Our target is a protein containing a DUF1492 domain. The site we are looking at lies across its helices, where a patch of isoleucine and leucine side chains is bordered by polar and charged ones.

Here is the target sequence: MTKKELQRIYLLDLRISADIKELEKLNSLKYSIRSPSDFGEKVQSSVRNDNDLIEKIVDLETKINRNISELINLREDYKKKISDVDEEYGILLNLRYIQCLKWHEIAKIMHRSVEMIYKMHGKALNLIKDL

And here is the starting design, a minibinder of 94 residues: SSADEIFERLRRNYRQRQASPNIINIVARLKDAEIDALRGAPFADIRVGDLTALAMPTGSALVIHVVSSSGRPIKRLSDEEADELIRKAIEALQ

Modelled complex:
Amino acid sequence: MTKKELQRIYLLDLRISADIKELEKLNSLKYSIRSPSDFGEKVQSSVRNDNDLIEKIVDLETKINRNISELINLREDYKKKISDVDEEYGILLNLRYIQCLKWHEIAKIMHRSVEMIYKMHGKALNLIKDL
Amino acid sequence: SSADEIFERLRRNYRQRQASPNIINIVARLKDAEIDALRGAPFADIRVGDLTALAMPTGSALVIHVVSSSGRPIKRLSDEEADELIRKAIEALQ
Repeated sequence: MTKKELQRIYLLDLRISADIKELEKLNSLKYSIRSPSDFGEKVQSSVRNDNDLIEKIVDLETKINRNISELINLREDYKKKISDVDEEYGILLNLRYIQCLKWHEIAKIMHRSVEMIYKMHGKALNLIKDL
Repeated sequence: SSADEIFERLRRNYRQRQASPNIINIVARLKDAEIDALRGAPFADIRVGDLTALAMPTGSALVIHVVSSSGRPIKRLSDEEADELIRKAIEALQ
């Protein structure tokens, strides 16, 4: 098991978050009516982007649902693989790659300095390298 | 309480989307402070009737992945089912 494979969970989490944020913006635009008089500029009319916007929303919803399902499957697979890594190293990998916590949050939870967490992380990756 | 405020925001702002015949995803964006309050656990397994769910904060959103444990089709969650799933998610993630 490589660091790159573990980072896939983290990267999917970030992508889902970014895509959910974008979907909210697109849905807001779909239901918005904007008066030109409010800003001195004309915002463009009902026909010009409706089909493109709707297609973009549907595509993004499909992508989000697929990525949520993949994230859950990866989490279950990685939980099984790292369950054989006992002690603090298994806990660190779970906090980082399953729970997607930032390094300082992990340090606080585990009562270690951030520097010690980095050292433990390197050792943890070596313990799982051949899994 | 802040749990009640988070519940009311989620209740008014969530979207549900069917992912497969027996799977629905509930997704709701929260304010940064609200999602931070839900990081007491990284995720939670919850149950309402025959529905099992995994609730997890993802960035600034709460995701609840809902599965029919019997495999029966679910096209849409009732308001009561969604409300109970959301409330249990907040309780478990704080």

Every structure, gain and loss described here is a computational estimate, not a measurement.

At the start, the binder lays its strands across those helices. Binder V27 and A61 meet target I20, binder V63 meets target I68, and binder L54, M56 and H65 gather around target I72. In each round we compare a variant with the best design so far, which we call the parent.

## Round 1: R29Q, P42T, T58N

We begin with R29Q, P42T and T58N together, and the modelled interface deteriorates. In the parent, binder R29 forms a salt bridge from its strand to target E24. In the binder's loops, P42 rests against target Q99, and T58 against target D13 and I16. Glutamine gives up the charge and asparagine lacks threonine's methyl group, but the variant cannot be placed reliably, and we cannot single out a cause.

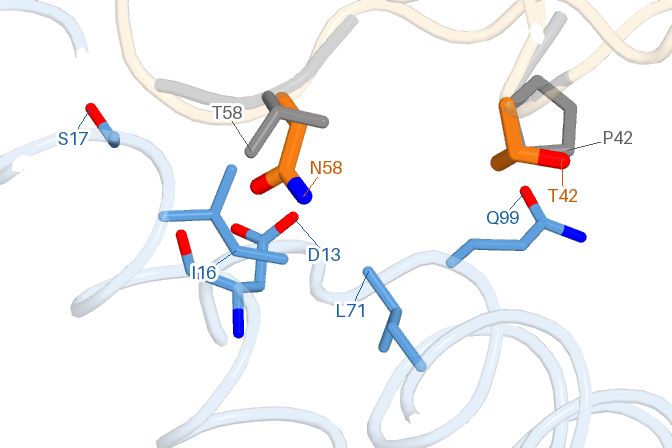
T58N and P42T are laid onto the parent's pose, with old side chains gray, new ones orange, and target residues, including D13, I16 and Q99, blue. Throughout, dashed lines are the polar contacts of just the one model drawn; the text follows the consensus of the predictions, so the two can differ.

## Round 2: N25Y

With N25Y alone, the modelled interface deteriorates. This asparagine, on the binder's second strand, hydrogen-bonds to target N65 while leaning on target I68. With tyrosine, no dependable pose emerges. Presumably a small amide suits this boundary between polar and greasy surface better than a large ring does.

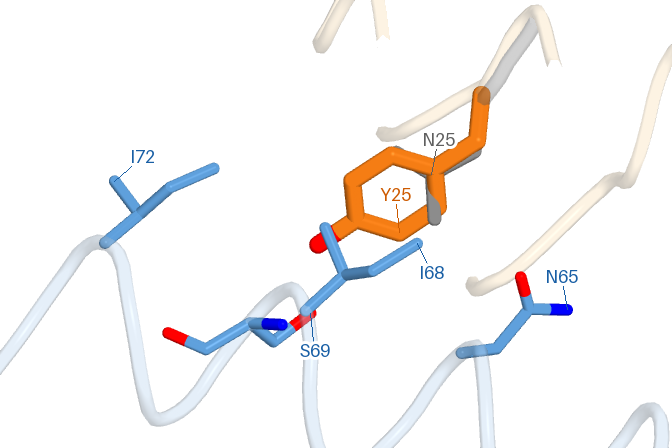
N25Y is overlaid on the parent's pose beside target N65, I68, S69 and I72.

## Round 3: A61G, V63L, D83A

Next come A61G, V63L and D83A, and the modelled interface deteriorates, leaving the binder's placement uncertain. Its fifth strand had set A61 against target I20 and V63 against target I68, while binder D83, on a helix, had no lasting contact. Glycine removes a methyl group and loosens the backbone, and leucine reshapes the packing, so the strand changes are the likelier suspects.

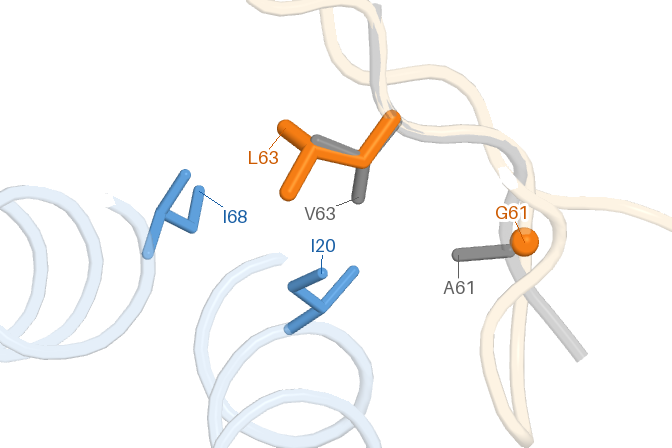
V63L and A61G appear on the parent's pose with target I20 and I68.

## Round 4: V63L, H65V

Pair V63L with H65V, and the modelled interface deteriorates. These neighbours on the binder's fifth strand cover target I68 and I72 in the parent. Both replacements are hydrophobic, yet the variant finds no convincing pose, which suggests that shape matters here as well as greasiness.

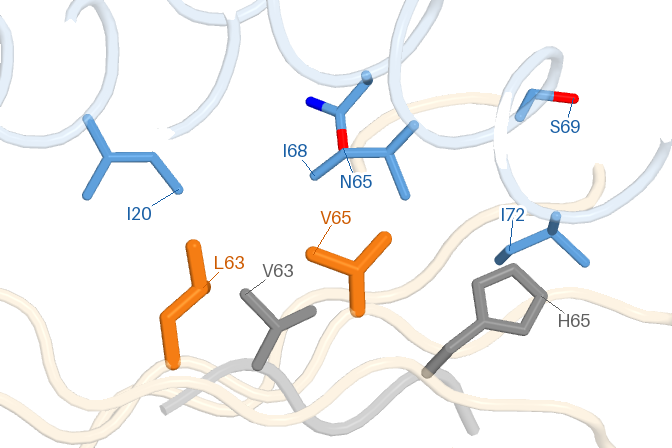
H65V and V63L are shown with target residues including I20, I68 and I72.

## Round 5: P42L, F43V, H65W

Under P42L, F43V and H65W, the modelled interface deteriorates. Binder P42 had touched target Q99, binder F43 only grazed target K79 and I98, and binder H65 lay against target I72. Tryptophan may be too bulky for that last spot, but we have no trustworthy new contacts to check this against.

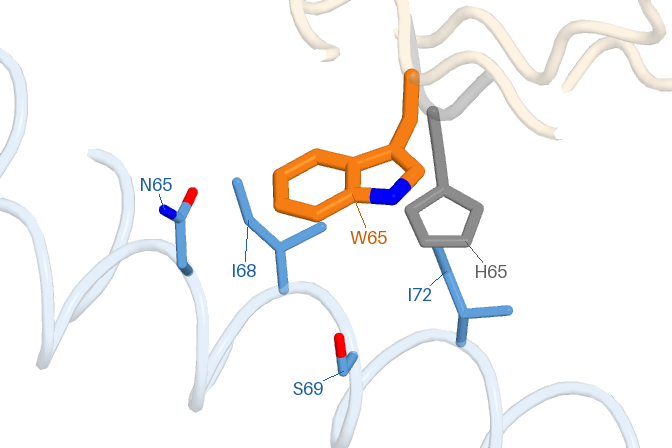
H65W is placed on the parent's pose near target N65, I68, S69 and I72.

## Round 6: Q16L, A19P, K31E

Now take Q16L, A19P and K31E: the modelled interface deteriorates, and the pose becomes doubtful. Of these binder residues, only A19, on the first strand, had a steady partner, target N65. Proline lacks the backbone NH used in strand pairing, so it may disturb the binder's own sheet.

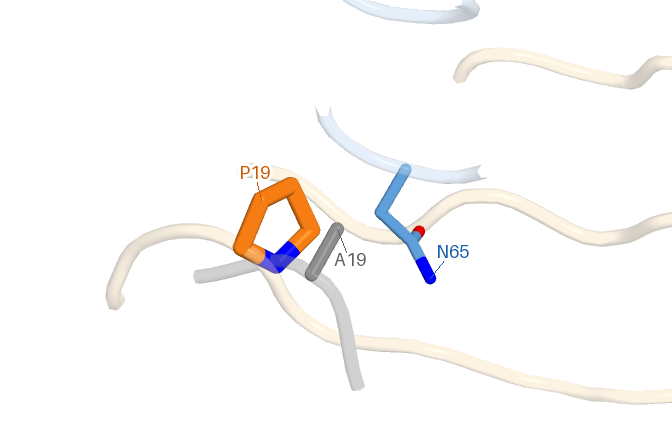
A19P is shown next to target N65.

## Round 7: F43E

The starting design is still the parent when we come to F43E, and the modelled interface improves greatly. On the binder's third strand, phenylalanine had merely brushed target K79 and I98. Glutamate forms salt bridges with target R75 and K79, so the likely explanation is that an underused ring gives way to a complementary charge.

Elsewhere, binder R39 gains a salt bridge to target E105, and binder G59 gains a backbone hydrogen bond to target D13, while binder T58 eases away from that aspartate. We carry F43E forward.

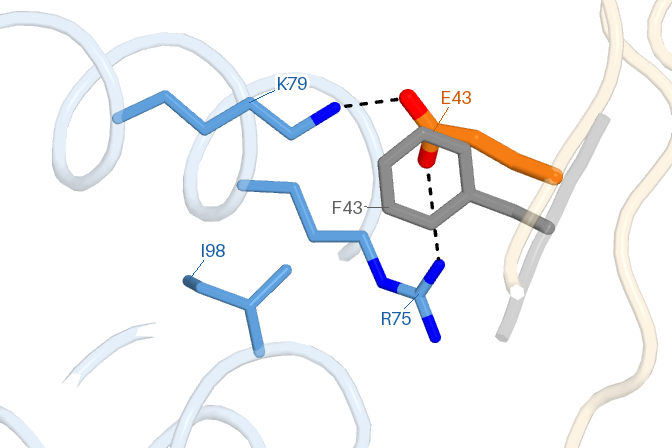
F43E is shown with target R75, K79 and I98.

## Round 8: N25L, E43W, S60N

With N25L, E43W and S60N, the modelled interface deteriorates sharply, and no reliable pose remains. Leucine cannot make binder N25's hydrogen bond to target N65, and tryptophan cannot replace the salt bridges to target R75 and K79. Either loss could matter. Binder S60, in a loop, had only skimmed target S17 and K21.

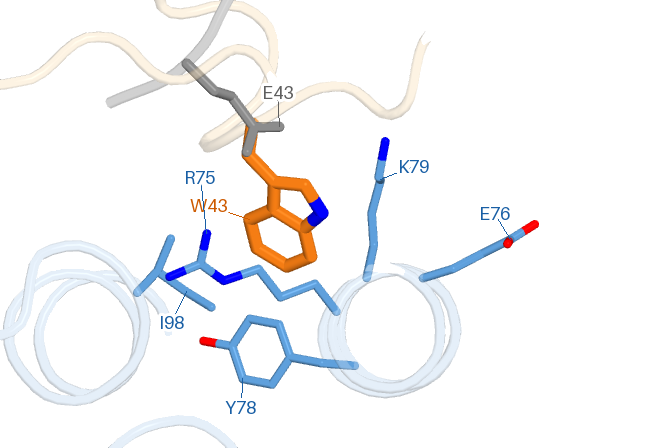
E43W is drawn among target R75, E76, Y78, K79 and I98.

## Round 9: H65I

H65I by itself makes the modelled interface deteriorate severely. Binder H65 had rested on target I72, and with isoleucine the binder has no settled position. Valine and tryptophan also fared poorly here, although alongside other changes. Perhaps histidine's modest, flat, polar ring fits especially well, but the contacts alone do not explain so large an effect.

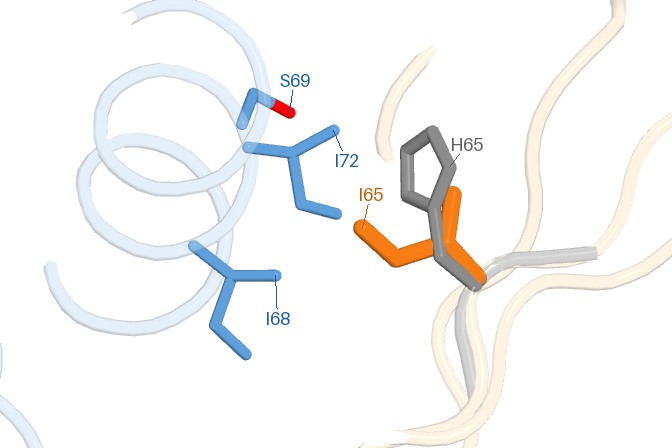
H65I is superimposed on the parent's pose by target I68, S69 and I72.

## Round 10: P42Q, T58Y, V63Y

This round combines P42Q, T58Y and V63Y, and the modelled interface deteriorates a great deal. In the parent, binder P42 meets target Q99, binder T58 lightly touches the area around target I16, and binder V63 sits on target I68. Tyrosines in place of small branched residues could crowd the interface, though the new pose is too uncertain to tell.

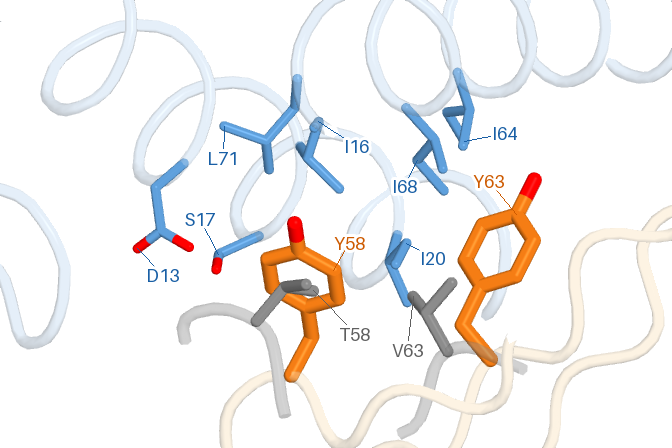
T58Y and V63Y are shown with target residues including D13, I16, I20 and I68.

## Round 11: R17L, M56E

When R17L accompanies M56E, the modelled interface deteriorates steeply, with no clear placement for the binder. Its R17, on the first strand, had a salt bridge to target E61 and a hydrogen bond to target T62. Its M56, on the fourth, lay across target L71, I72 and R75. Losing those polar links could be costly, and so could pushing a carboxylate against hydrophobic side chains. This round cannot separate the two.

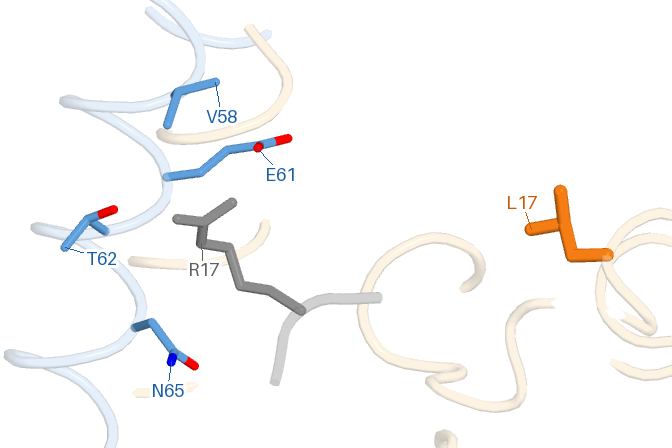
R17L is laid onto the parent's pose near target V58, E61, T62 and N65.

## Round 12: R15A, V27I, S60M

Here we have R15A, V27I and S60M, and the modelled interface deteriorates greatly. Binder R15 and S60 had made only glancing contacts, whereas binder V27, on the second strand, pressed against target I20. Isoleucine's extra carbon might overfill that spot, but without a credible pose this remains a guess.

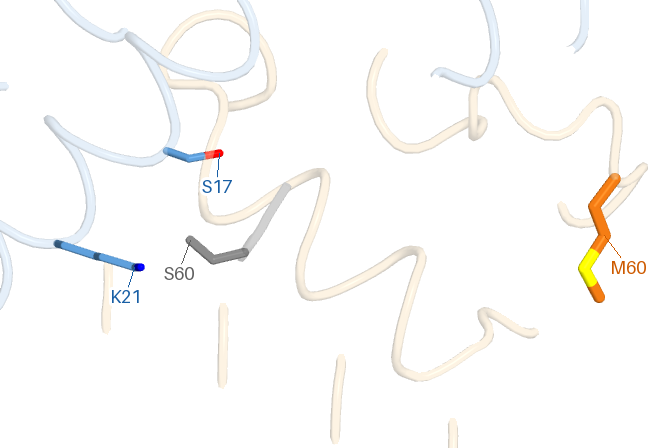
S60M is overlaid on the parent's pose beside target S17 and K21.

## Round 13: R15E, V27T, M56E

R15E, V27T and M56E arrive together, and the modelled interface deteriorates badly, its geometry unresolved. Binder position 15 turns negative near target E61, threonine brings a hydroxyl toward target I20, and glutamate again replaces the methionine beside target L71 and I72. Each is a plausible mismatch.

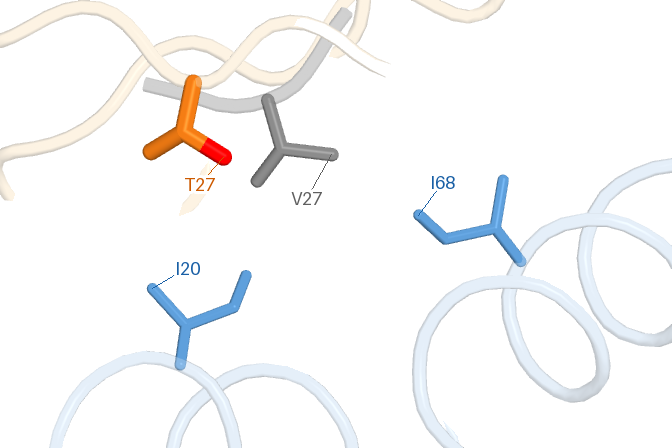
V27T appears on the parent's pose with target I20 and I68.

## Round 14: A19I, R39V

With A19I and R39V, the modelled interface deteriorates. This time we can inspect the new contacts. Binder I19 settles against target N65, which alanine only grazed in the parent, but loop residue V39 loses arginine's salt bridge to target E105 and finds no steady partner. The lost charge pair probably outweighs the added packing.

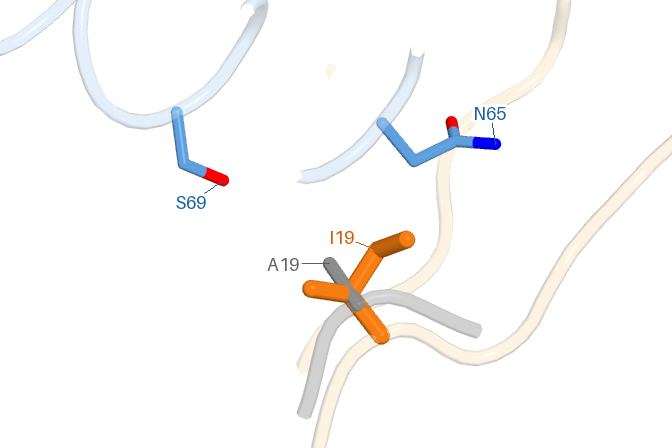
A19I is shown beside target N65 and S69.

## Round 15: V63P

The single change V63P causes the modelled interface to deteriorate sharply. Valine had covered target I68, and the proline variant cannot be positioned with confidence. Valine favors strands and proline tends to break them, so the damage may extend to the sheet that presents the neighbouring contacts.

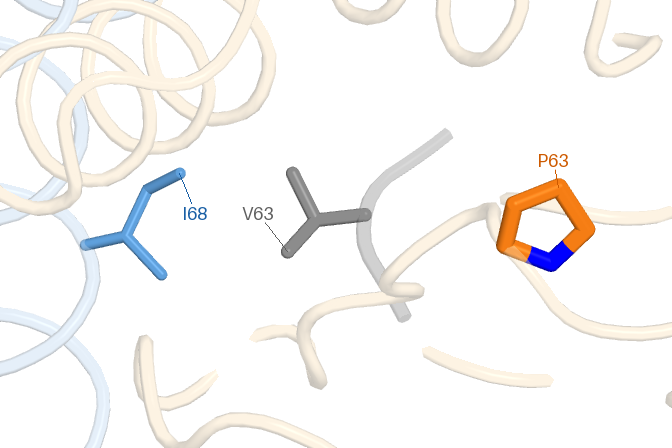
V63P is placed on the parent's pose next to target I68.

## Round 16: P42Y, M56L, P57D

Combine P42Y, M56L and P57D, and the modelled interface improves. Binder Y42 keeps the contact with target Q99. Binder L56 lies against target R75, without methionine's packing on target L71 and I72, and binder D57, like the proline before it, only brushes that arginine.

The pose also shifts. Binder R9 and N13 reach target E24, the asparagine with a hydrogen bond, while binder R17 loses its links to target E61 and T62. These exchanges give no clear reason for the gain, and all three changes pass into the new parent.

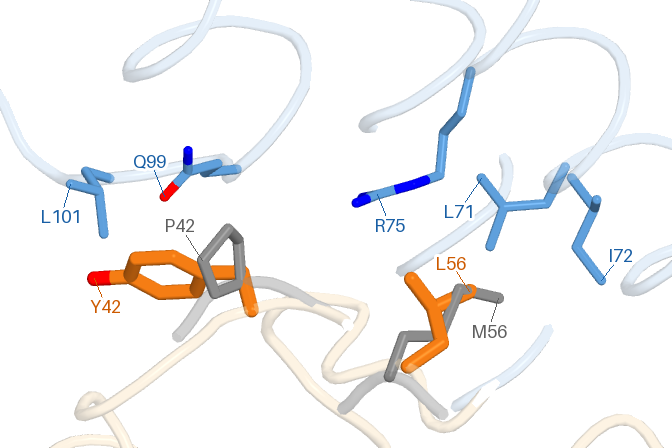
P42Y and M56L are shown with target L71, I72, R75, Q99 and L101.

## Round 17: R17L, R29H

When R17L accompanies R29H, the modelled interface improves. Binder R17 was by now scarcely touching target E61, and leucine nestles among target L23, E61, I64 and N65. Binder R29 had been close to the like charge of target K21, whereas histidine, usually neutral, rests against target K21 and E24.

The pose moves again. Binder R15 settles on target L23 and N27, binder Q18 makes a backbone hydrogen bond to target N65, and binder R9 and N13 release target E24. Better packing and less repulsion may both contribute. Recall that R17L fared poorly in round 11, with a different companion and a salt bridge still to lose. We keep both changes.

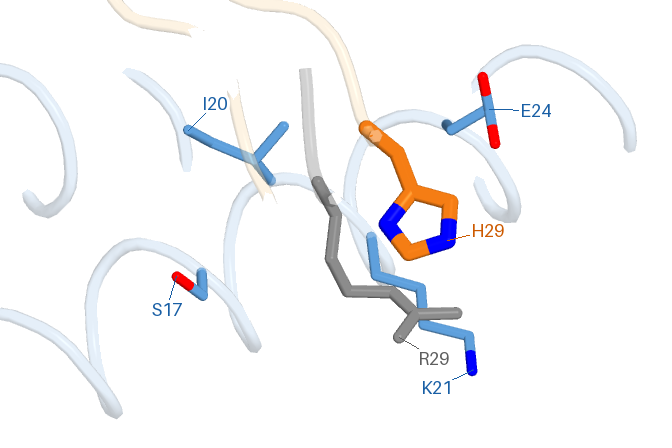
R29H is drawn with target S17, I20, K21 and E24.

## Round 18: T58H, G59V

With T58H and G59V, the modelled interface deteriorates severely, and no dependable pose is found. In the parent, binder T58 touches target I16 and hydrogen-bonds to target S17 through both backbone and side chain, while binder G59 skims target D13 and S17. Larger residues may not fit this close approach, and valine may restrict the loop's turn.

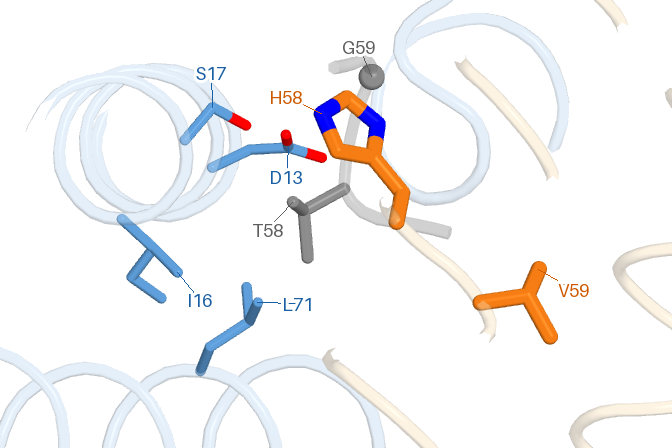
T58H and G59V are laid onto the parent's pose near target D13, I16, S17 and L71.

## What this target wants

The best design overall comes from round 17. It carries R17L, R29H, P42Y, F43E, M56L and P57D, and its confidently predicted interface ranks far above the starting one.

Here is its sequence: SSADEIFERLRRNYRQLQASPNIINIVAHLKDAEIDALRGAYEADIRVGDLTALALDTGSALVIHVVSSSGRPIKRLSDEEADELIRKAIEALQ

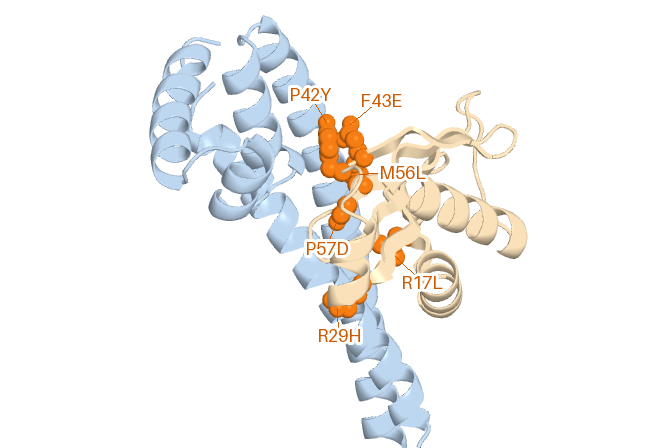
The whole final complex shows the target in pale blue and the binder in pale orange, with side chains that differ from the start as orange spheres.

At the centre, the predictions favor a sheet of compact side chains: binder V27 and A61 on target I20, binder V63 on target I68, and binder L54, L56 and H65 on target I72. Binder L17 and R15 extend that packing toward target L23, and binder Y42 covers target K79, I98 and Q99.

Around this centre, they favor matched polar chemistry. The clearest case is a glutamate at binder position 43, facing target R75 and K79. The best design also keeps an arginine at binder position 39 for target E105, a small amide at 25 for target N65, a threonine at 58 for target S17, and a mostly neutral histidine at 29 beside target K21.

As for what to avoid in the binder, single changes argue against tyrosine at 25, proline at 63 and isoleucine at 65. Combined changes argue more tentatively against a negative charge at 56 and extra bulk at 58, 59 or 63. Overall, the predictions favor intact strands, closely fitted side chains over the hydrophobic patch, and complementary charges at its rim.